A tryptophan on one of the target's strands forms the landmark of this site, its broad indole ring offering a surface for binder helices to rest on. The target is an L,D-TPase catalytic domain-containing protein from Gammaproteobacteria, possibly just one domain of it, and the binder is an 87-residue minibinder. Every structure and outcome here was computed, and none was measured.

Target sequence: MSCFEKDHLIANYAISSGKNGVGEKINSGCTPRGWHKIYSILGIDLPINSVMVAREWTGEIYSESLATQFPERDWILTRVLQLDGLEPGRNKGGDVDTLHRYIYIHGTPDTTQLGIPGSHGCIRLNNDAIIELAAWATKNTLVYIQ

Starting binder: RSEERTLYLNEANARKGGDASARDAHVNKAMRKLFRALLEGSDDAEELRALLREAFPGMSDEEVEEDVETQLNEEFKEAIKEAFEEQ

The two are predicted to dock like this:
């Protein structure tokens, strides 16, 4: 993931994306392509490893013991950036709507192997990266996925 | 003040996990040209095809045509321009 201000590269982060590759359809497990915007930035004041469910902090802090207790749980940590599609009929509207598929950019446990697909469509960053990104990004920051 | 903030994700590089920093720089330069054309409201399908192929040489002809068709859509052109102006 490359972050730009005008033509200047300001950051580059390792990511993990949808395990089934690219695709816009609901329930595909794919990461949607094309132009998007950041719809919302959530959890900006939360501590690192705050556990998020349905865009809200659960009050839990991620730990290896919590992960051992719930081995099948999907871990959305630290910050959530919601994506909204800008391309009608591709990533906006109907069954190809990125926002209503709940596709995020979010934090993940430090033990997650980035550079390997493994999500159900969300874009996963390590916690330090998502904290930096969430502090820099704004609503309507443009996002292109290919 | 808007600083023209943009994020670019290349799924092929994300999946492979290799060192793609130099390739990312080339892809990012090509994507900046595409973004400029879209903000200016380009109706030139050949220009958009050329820019997509420069950025993503592995795209199939079908994928390129799908992107070009969507990027020429008037509702999309208004949406991307509005998002840029409001960031």
């Amino acid at each position: 993931m490359s972050c730009f201000e005008k033509d200047h590269l300001i950051a580059n982060y390792a990511i993990s994306s949808g395990k089934n590759g690219v695709g816009e359809k609901i329930n595909s497990g794919c990461t949607p392509r094309g132009w998007h915007k950041i719809y919302s930035i959530l959890g900006i004041d939360l501590p690192i490893n705050s556990v998020m469910v349905a865009r809200e902090w659960t009050g839990e802090i991620y730990s290896e013991s919590l992960a051992t207790q719930f081995p099948e749980r999907d871990w959305i940590l630290t910050r959530v950036l919601q994506l909204d599609g800008l391309e009608p009929g591709r990533n906006k509207g109907g069954d190809v709507d990125t926002l209503h598929r709940y596709i995020y950019i979010h934090g993940t446990p430090d033990t997650t192997q980035l550079g390997i697909p493994g999500s159900h469509g969300c874009i996963r960053l390590n916690n330090d990266a998502i904290i930096e990104l969430a502090a820099w990004a704004t609503k309507n920051t443009l996002v292109y996925i290919q | 003040r808007s600083e023209e903030r943009t994020l670019y994700l290349n799924e092929a590089n994300a999946r492979k996990g290799g060192d793609a920093s130099a390739r990312d720089a080339h892809v990012n330069k090509a994507m900046r040209k595409l973004f400029r054309a879209l903000l200016e409201g380009s109706d030139d399908a050949e220009e958009l095809r050329a820019l997509l192929r420069e950025a993503f040489p592995g795209m199939s002809d079908e994928e390129v045509e799908e992107d070009v068709e969507t990027q020429l859509n008037e509702e999309f052109k208004e949406a991307i321009k509005e998002a840029f102006e409001e960031q």

In the starting model, the binder's first and fourth helices covered that tryptophan, target Trp35. The binder's strand ran between two target strands, hydrogen-bonding through its backbone to Ser2 and Phe4 on one side and Leu142, Tyr144 and Gln146 on the other. Each candidate was made from, and compared with, the best design so far, called the reference. All mutations are in the binder.

## Candidate 1

p.Leu7Glu ranked lower than the starting design. Leu7, on the binder's strand, had nestled among target Met1, Cys3, Leu133, Trp136 and Val143. With glutamate there, the complex could not be modelled with confidence, probably because burying a carboxylate among nonpolar side chains is costly.

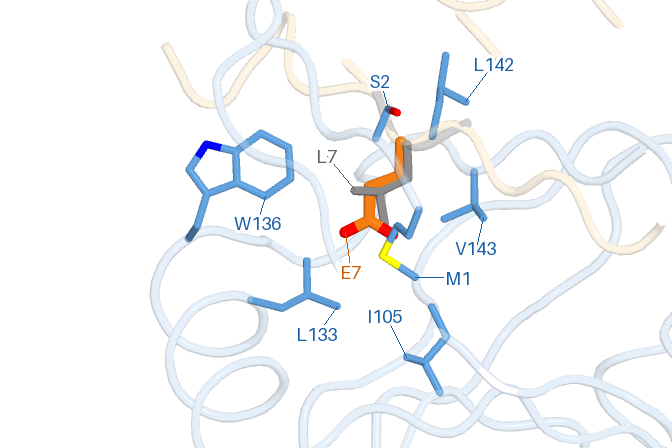
p.Leu7Glu near target Met1, Leu133 and Trp136, with the old side chain gray, the new one orange and target residues blue. Throughout, dashed lines are the polar contacts of just the one model drawn; the description keeps to bonds found in a majority of the models.

## Candidate 2

With p.Leu9Ile, predicted affinity rose, and this became the reference. Isoleucine kept the strand's backbone bonds and its packing against target Met1, Ile123 and Ile145, but lost target Ile15. The contacts don't explain the gain, though the preference of β-branched residues for strands might.

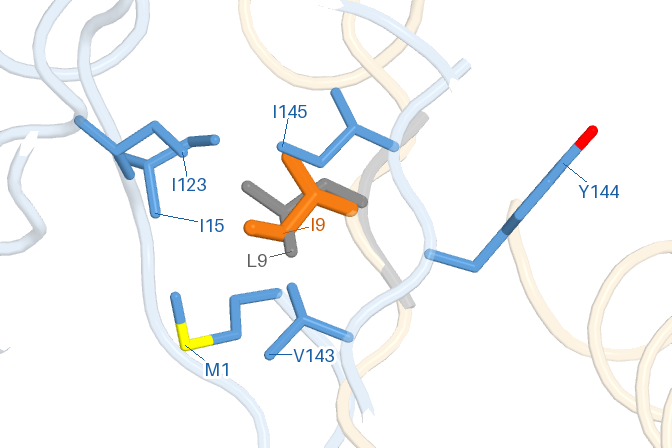
p.Leu9Ile among target Met1, Ile15, Ile123 and Ile145.

## Candidate 3

p.Glu11Val left computed binding about level and was set aside. In the loop after the binder's strand, valine gave up glutamate's hydrogen bond to target Ser17, still touched target Ser17 and Val22, and added target Thr31. Extra packing may have offset the lost bond.

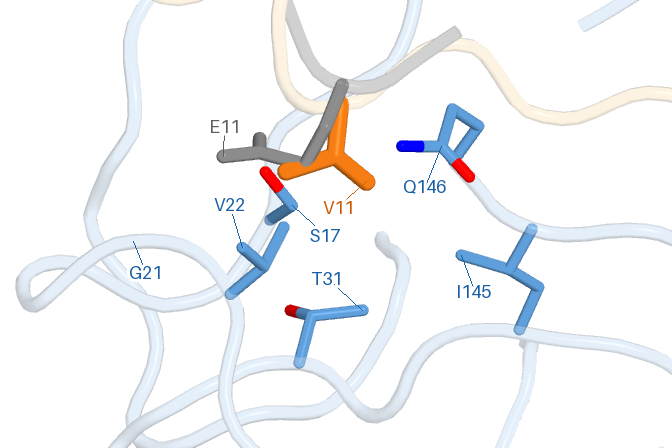
p.Glu11Val beside target Ser17, Val22 and Thr31.

## Candidate 4

p.Leu7Glu + p.Leu38Phe + p.Glu86Arg was inferior by the score. Glu7 held the strand pairing but lost target Met1 and Leu133. Phe38, in the first helix, lacked leucine's contact with target Trp35, and Arg86, in the fourth, found no lasting partner. Given candidate 1, the buried charge was the leading suspect.

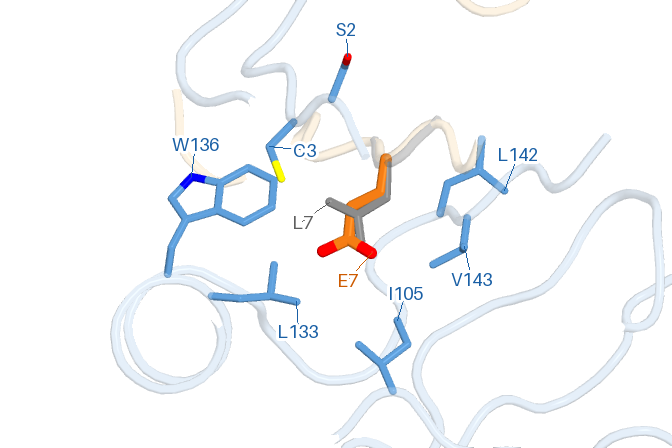
p.Leu7Glu near target Cys3, Leu133, Trp136 and Val143.

## Candidate 5

Computed binding went up with p.Leu7Ile + p.Glu11Val, and both were carried forward. Ile7 traded target Cys3 and Leu133 for Thr141 while keeping Met1, Trp136 and Val143. Val11 packed much as in candidate 3, also touching target Gln146. Since Val11 alone had been neutral, the gain probably needed Ile7, another nonpolar, β-branched strand residue.

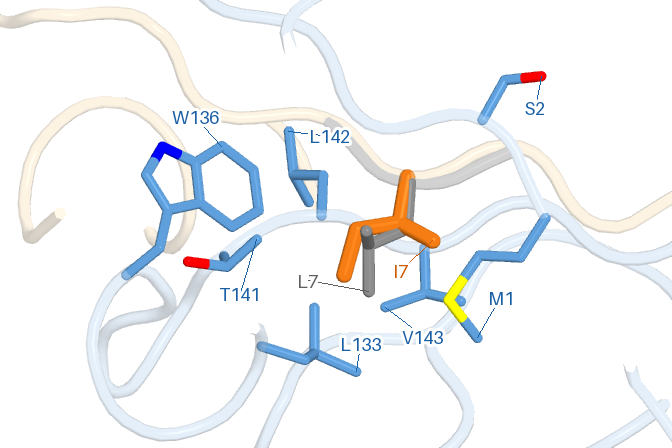
p.Leu7Ile among target Met1, Trp136, Thr141 and Val143.

## Candidate 6

p.Thr6His + p.Ala14Asn + p.Glu86Phe was expected to hurt and was dropped. His6 added packing against target Phe4 and Leu142, and the backbone of Phe86 bonded to target Asn140. However, Asn14 lost alanine's contact with target Gly115, and binder Arg5, Ile7 and Tyr8 each shed some packing. No single mutation could be blamed.

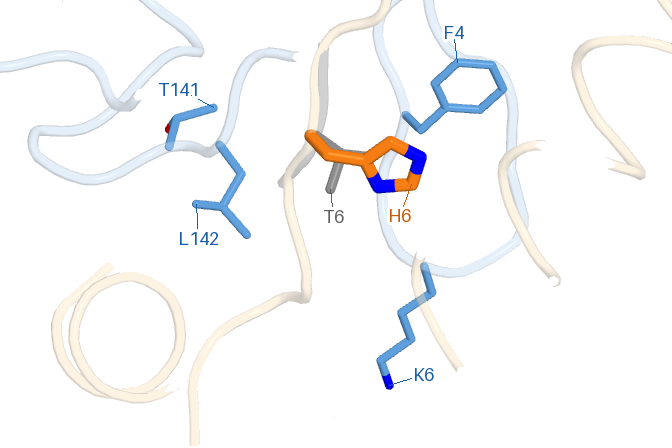
p.Thr6His beside target Phe4 and Leu142.

## Candidate 7

p.Ala14Gln + p.Asp24Leu + p.Asp67Arg ranked higher and became the reference. Where loop residue Ala14 had touched only target Gly115, Gln14 also packed against target Ile15 and Pro117 and hydrogen-bonded to Ile15 and Ser17. Leu24, in the first helix, only grazed the target.

In the third helix, Arg67 replaced aspartate's bonds to target Arg90 and Tyr144 with a salt bridge to target Glu87, though it sat near the like charge of target Arg33. Glutamine's reach and polar tip offered a plausible explanation, but its effect was not isolated.

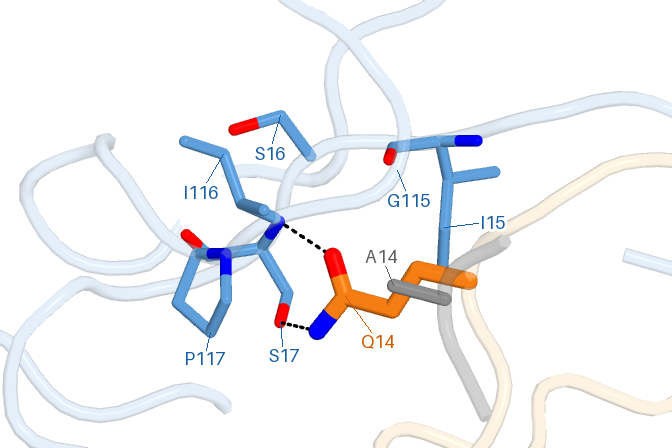
p.Ala14Gln beside target Ile15, Ser17, Gly115 and Pro117.

## Candidate 8

Predicted affinity rose with p.Thr6Ile + p.Phe35Ile + p.Gln87Asn, so all were kept. Ile6 preserved the backbone bond to target Phe4. Binder Ile35 stayed on target Trp35 but let go of Leu142, and terminal Asn87 kept target Asn140 but not Thr141.

Elsewhere, binder Tyr8 and Gly17 gained hydrogen bonds to target Gln146 and Asn12, respectively, while binder Arg5 lost contacts. The mutated residues' own contacts did not account for the improvement.

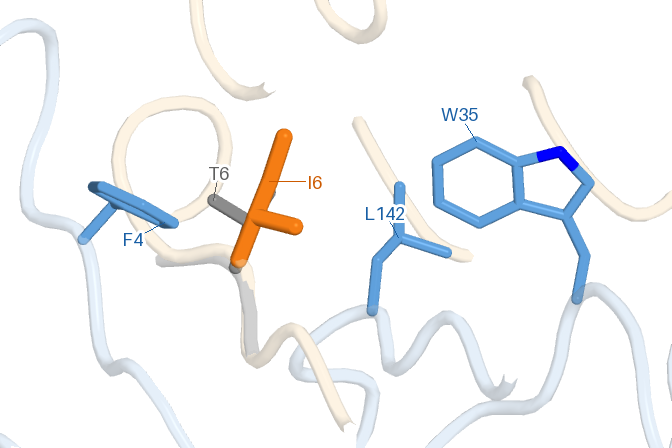
p.Thr6Ile near target Phe4, Trp35 and Leu142.

## Candidate 9

p.Ile7Pro + p.Tyr8Arg + p.Ile9Val ranked far lower. No reliable bound arrangement emerged for this rewritten strand. Proline lacks the amide hydrogen needed for pairing with the target's backbone, and arginine removed a ring that had lain against target Phe4 and Tyr144. Either could plausibly have undone the interface.

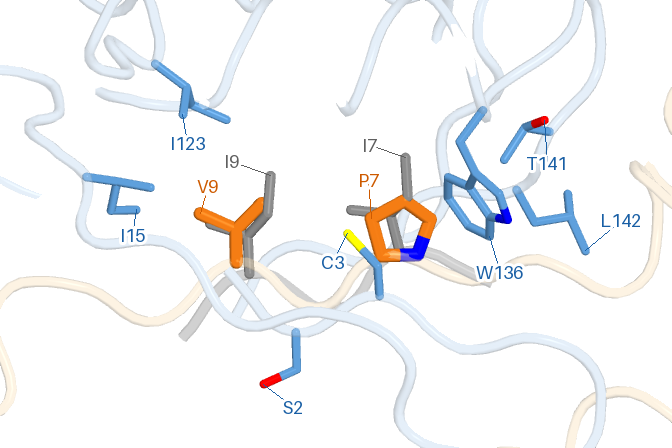
p.Ile7Pro and p.Ile9Val near target Ile15, Ile123, Trp136 and Leu142.

## Candidate 10

p.Glu4Asp + p.Met31Leu made no clear difference to the score, so the reference stayed. Just before the binder's strand, the shorter Asp4 kept its hold on target Lys6 and avoided the nearby negative charge of target Glu5. Leu31, in the first helix, retained target Trp35 and Tyr144 but lost Phe4.

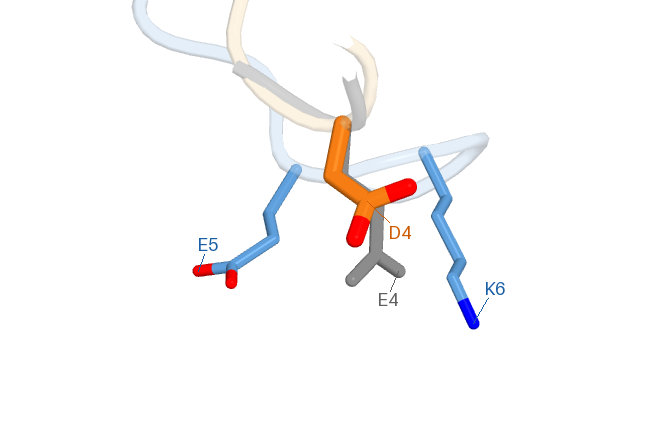
p.Glu4Asp beside target Glu5 and Lys6.

## Candidate 11

With p.Lys16Pro + p.Lys29Arg + p.Met31Leu, predicted affinity held roughly steady, and none was kept. Loop residue Pro16 touched target Ala14 as lysine had, and position 29 stayed clear of the target. Leu31 again lost target Phe4, suggesting that this part of methionine's packing was dispensable.

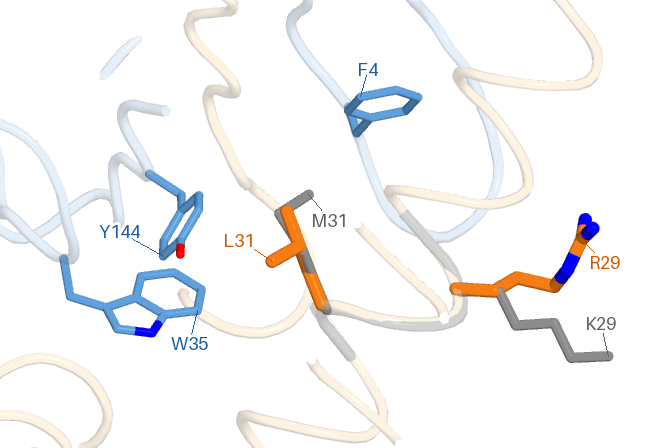
p.Met31Leu and p.Lys29Arg, with target Phe4, Trp35 and Tyr144.

## Candidate 12

On its own, p.Lys29Arg ranked about level with the reference and was not adopted. Neither side chain made lasting contact with the target from this spot on the first helix, and the charge was conserved.

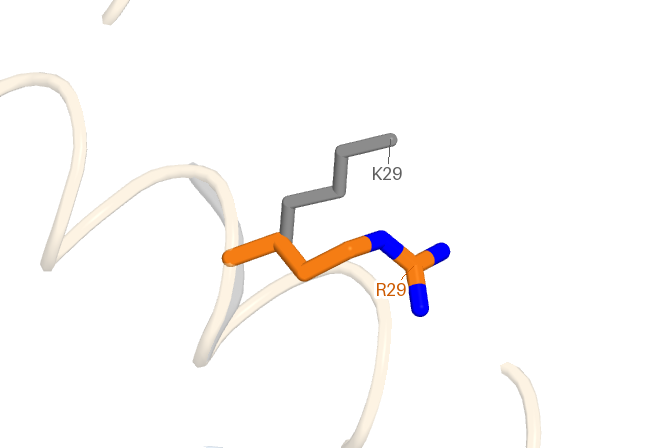
p.Lys29Arg, with no target residue close enough to be drawn.

## Candidate 13

p.Ile9Val was expected neither to help nor to hurt, and Ile9 stayed. The smaller, still β-branched valine lost target Val143 but kept Met1, Ile123, Ile145 and the backbone pairing. That pointed to Pro7, Arg8 or the combination as the trouble in candidate 9.

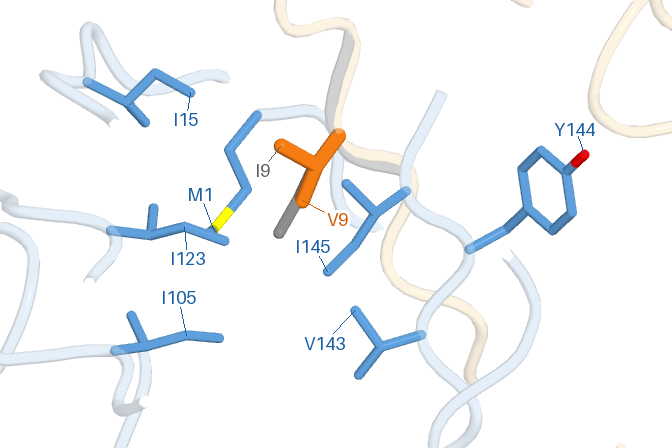
p.Ile9Val among target Met1, Ile123, Val143 and Ile145.

## Candidate 14

Computed binding went down with p.Ala25Glu + p.Asn28Gly + p.Phe56Leu. Position 25 remained out of contact, and loop residue Leu56 kept phenylalanine's partners, target Tyr144 and Gln146. Gly28 lost asparagine's packing on target Phe4 and its hydrogen bond to the backbone of target Lys6. Binder Leu24 and Arg32 also lost contacts, so glycine may have loosened the first helix.

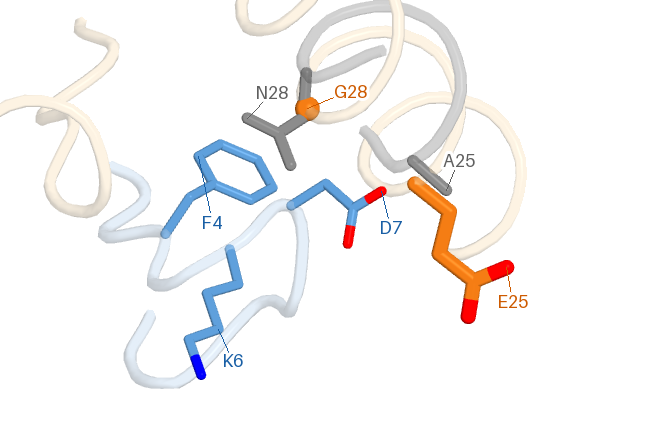
p.Asn28Gly and p.Ala25Glu, with target Phe4, Lys6 and Asp7.

## Candidate 15

The score hardly moved with p.Glu63Asp, which was not retained. The shorter acid, in the third helix, no longer formed a salt bridge with target Arg33. That pairing apparently contributed little, as is common for salt bridges exposed to water.

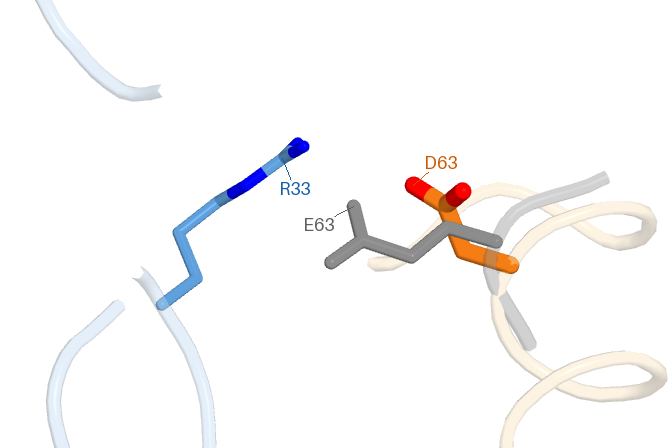
p.Glu63Asp near target Arg33.

## Candidate 16

p.Leu24Ile + p.Phe56Glu left predicted affinity essentially unchanged, and the reference stood. Ile24 kept target Phe4 but lost Ser2. Glu56 still packed against target Tyr144 and Gln146 and now hydrogen-bonded to both, so this patch seemed to accept a polar partner as well as an aromatic one.

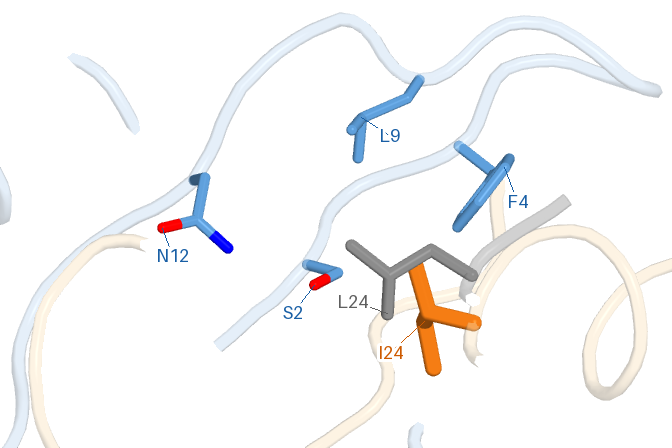
p.Leu24Ile near target Ser2, Phe4 and Asn12.

## Candidate 17

p.Lys16Tyr + p.Asn28Ile + p.Asn73Ala proved inferior by the score. Tyr16 shifted from target Ala14 to Asn12, and Ala73 lost a glancing touch on target Pro88. Ile28 packed against target Phe4 and Asp7 but could not replace asparagine's bond to the backbone of target Lys6. Binder Arg32 lost its own bond to that backbone, as in candidate 14, hinting that these polar contacts mattered.

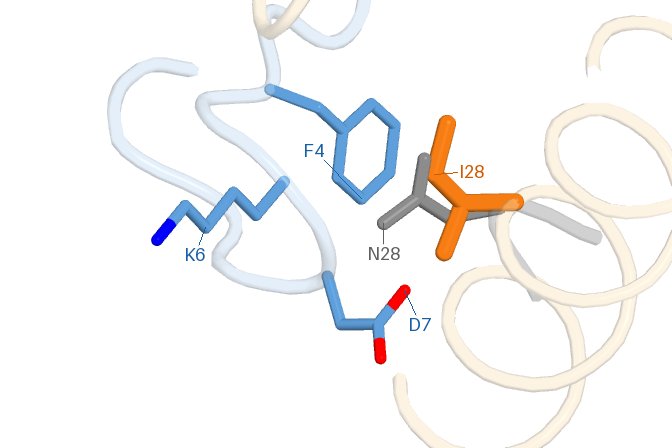
p.Asn28Ile beside target Phe4, Lys6 and Asp7.

## Candidate 18

Predicted affinity fell sharply with p.Gln14Glu + p.Leu24Lys. Glu14 kept its hydrogen bonds to target Ser17 but lost the backbone bond to target Ile15. Lys24 exchanged packing on target Ser2 and Phe4 for a hydrogen bond to target Asn12. Both put charge where a neutral side chain had packed, so the cost of shedding water may have contributed, though their effects could not be separated.

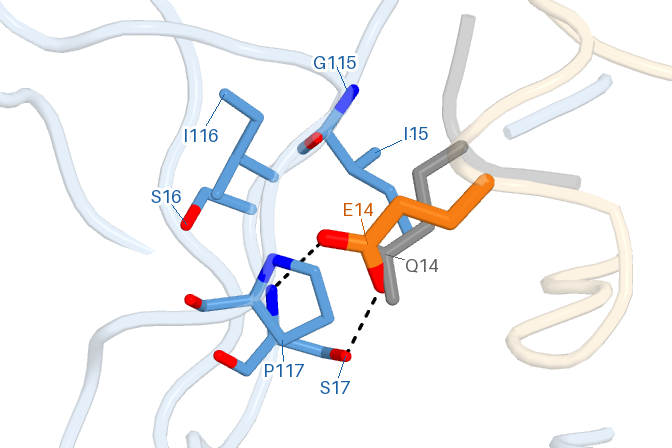
p.Gln14Glu beside target Ile15, Ser17, Gly115 and Pro117.

## The best design

Candidate 8 was the best overall, ranking far higher than the start and with a confidently predicted interface. It carried p.Thr6Ile + p.Leu7Ile + p.Leu9Ile + p.Glu11Val + p.Ala14Gln + p.Asp24Leu + p.Phe35Ile + p.Asp67Arg + p.Gln87Asn.

Final binder: RSEERIIYINVANQRKGGDASARLAHVNKAMRKLIRALLEGSDDAEELRALLREAFPGMSDEEVEERVETQLNEEFKEAIKEAFEEN

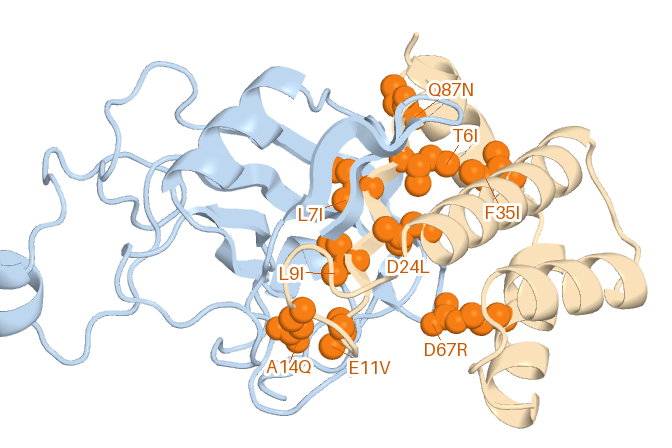
The whole final complex, with the target pale blue, the binder pale orange and side chains that differ from the start as orange spheres.

## What this target wants

The predictions favor a binder strand paired with the target's backbone on both sides. Nonpolar, β-branched side chains suited its pockets: isoleucine at position 7, against target Met1, Trp136 and Val143, and isoleucine or valine at 9, against target Ile123 and Ile145. Between them, binder Tyr8 lay on target Phe4 and Tyr144, while binder Met31, Ile35, Phe76 and Ile80 gave target Trp35 a nonpolar cover.

On evidence from combined mutations only, the predictions also favor glutamine at binder position 14 to reach target Ser17, leucine or isoleucine at 24 against target Phe4, and asparagine at 28 to bond with the backbone of target Lys6. Binder positions 4, 29, 56 and 63 appeared more forgiving.

The clearest thing to avoid is an acid at binder position 7. Less certainly, the predictions also disfavor proline in the strand, arginine at 8, glycine or isoleucine at 28, and charged side chains at 14 and 24 together.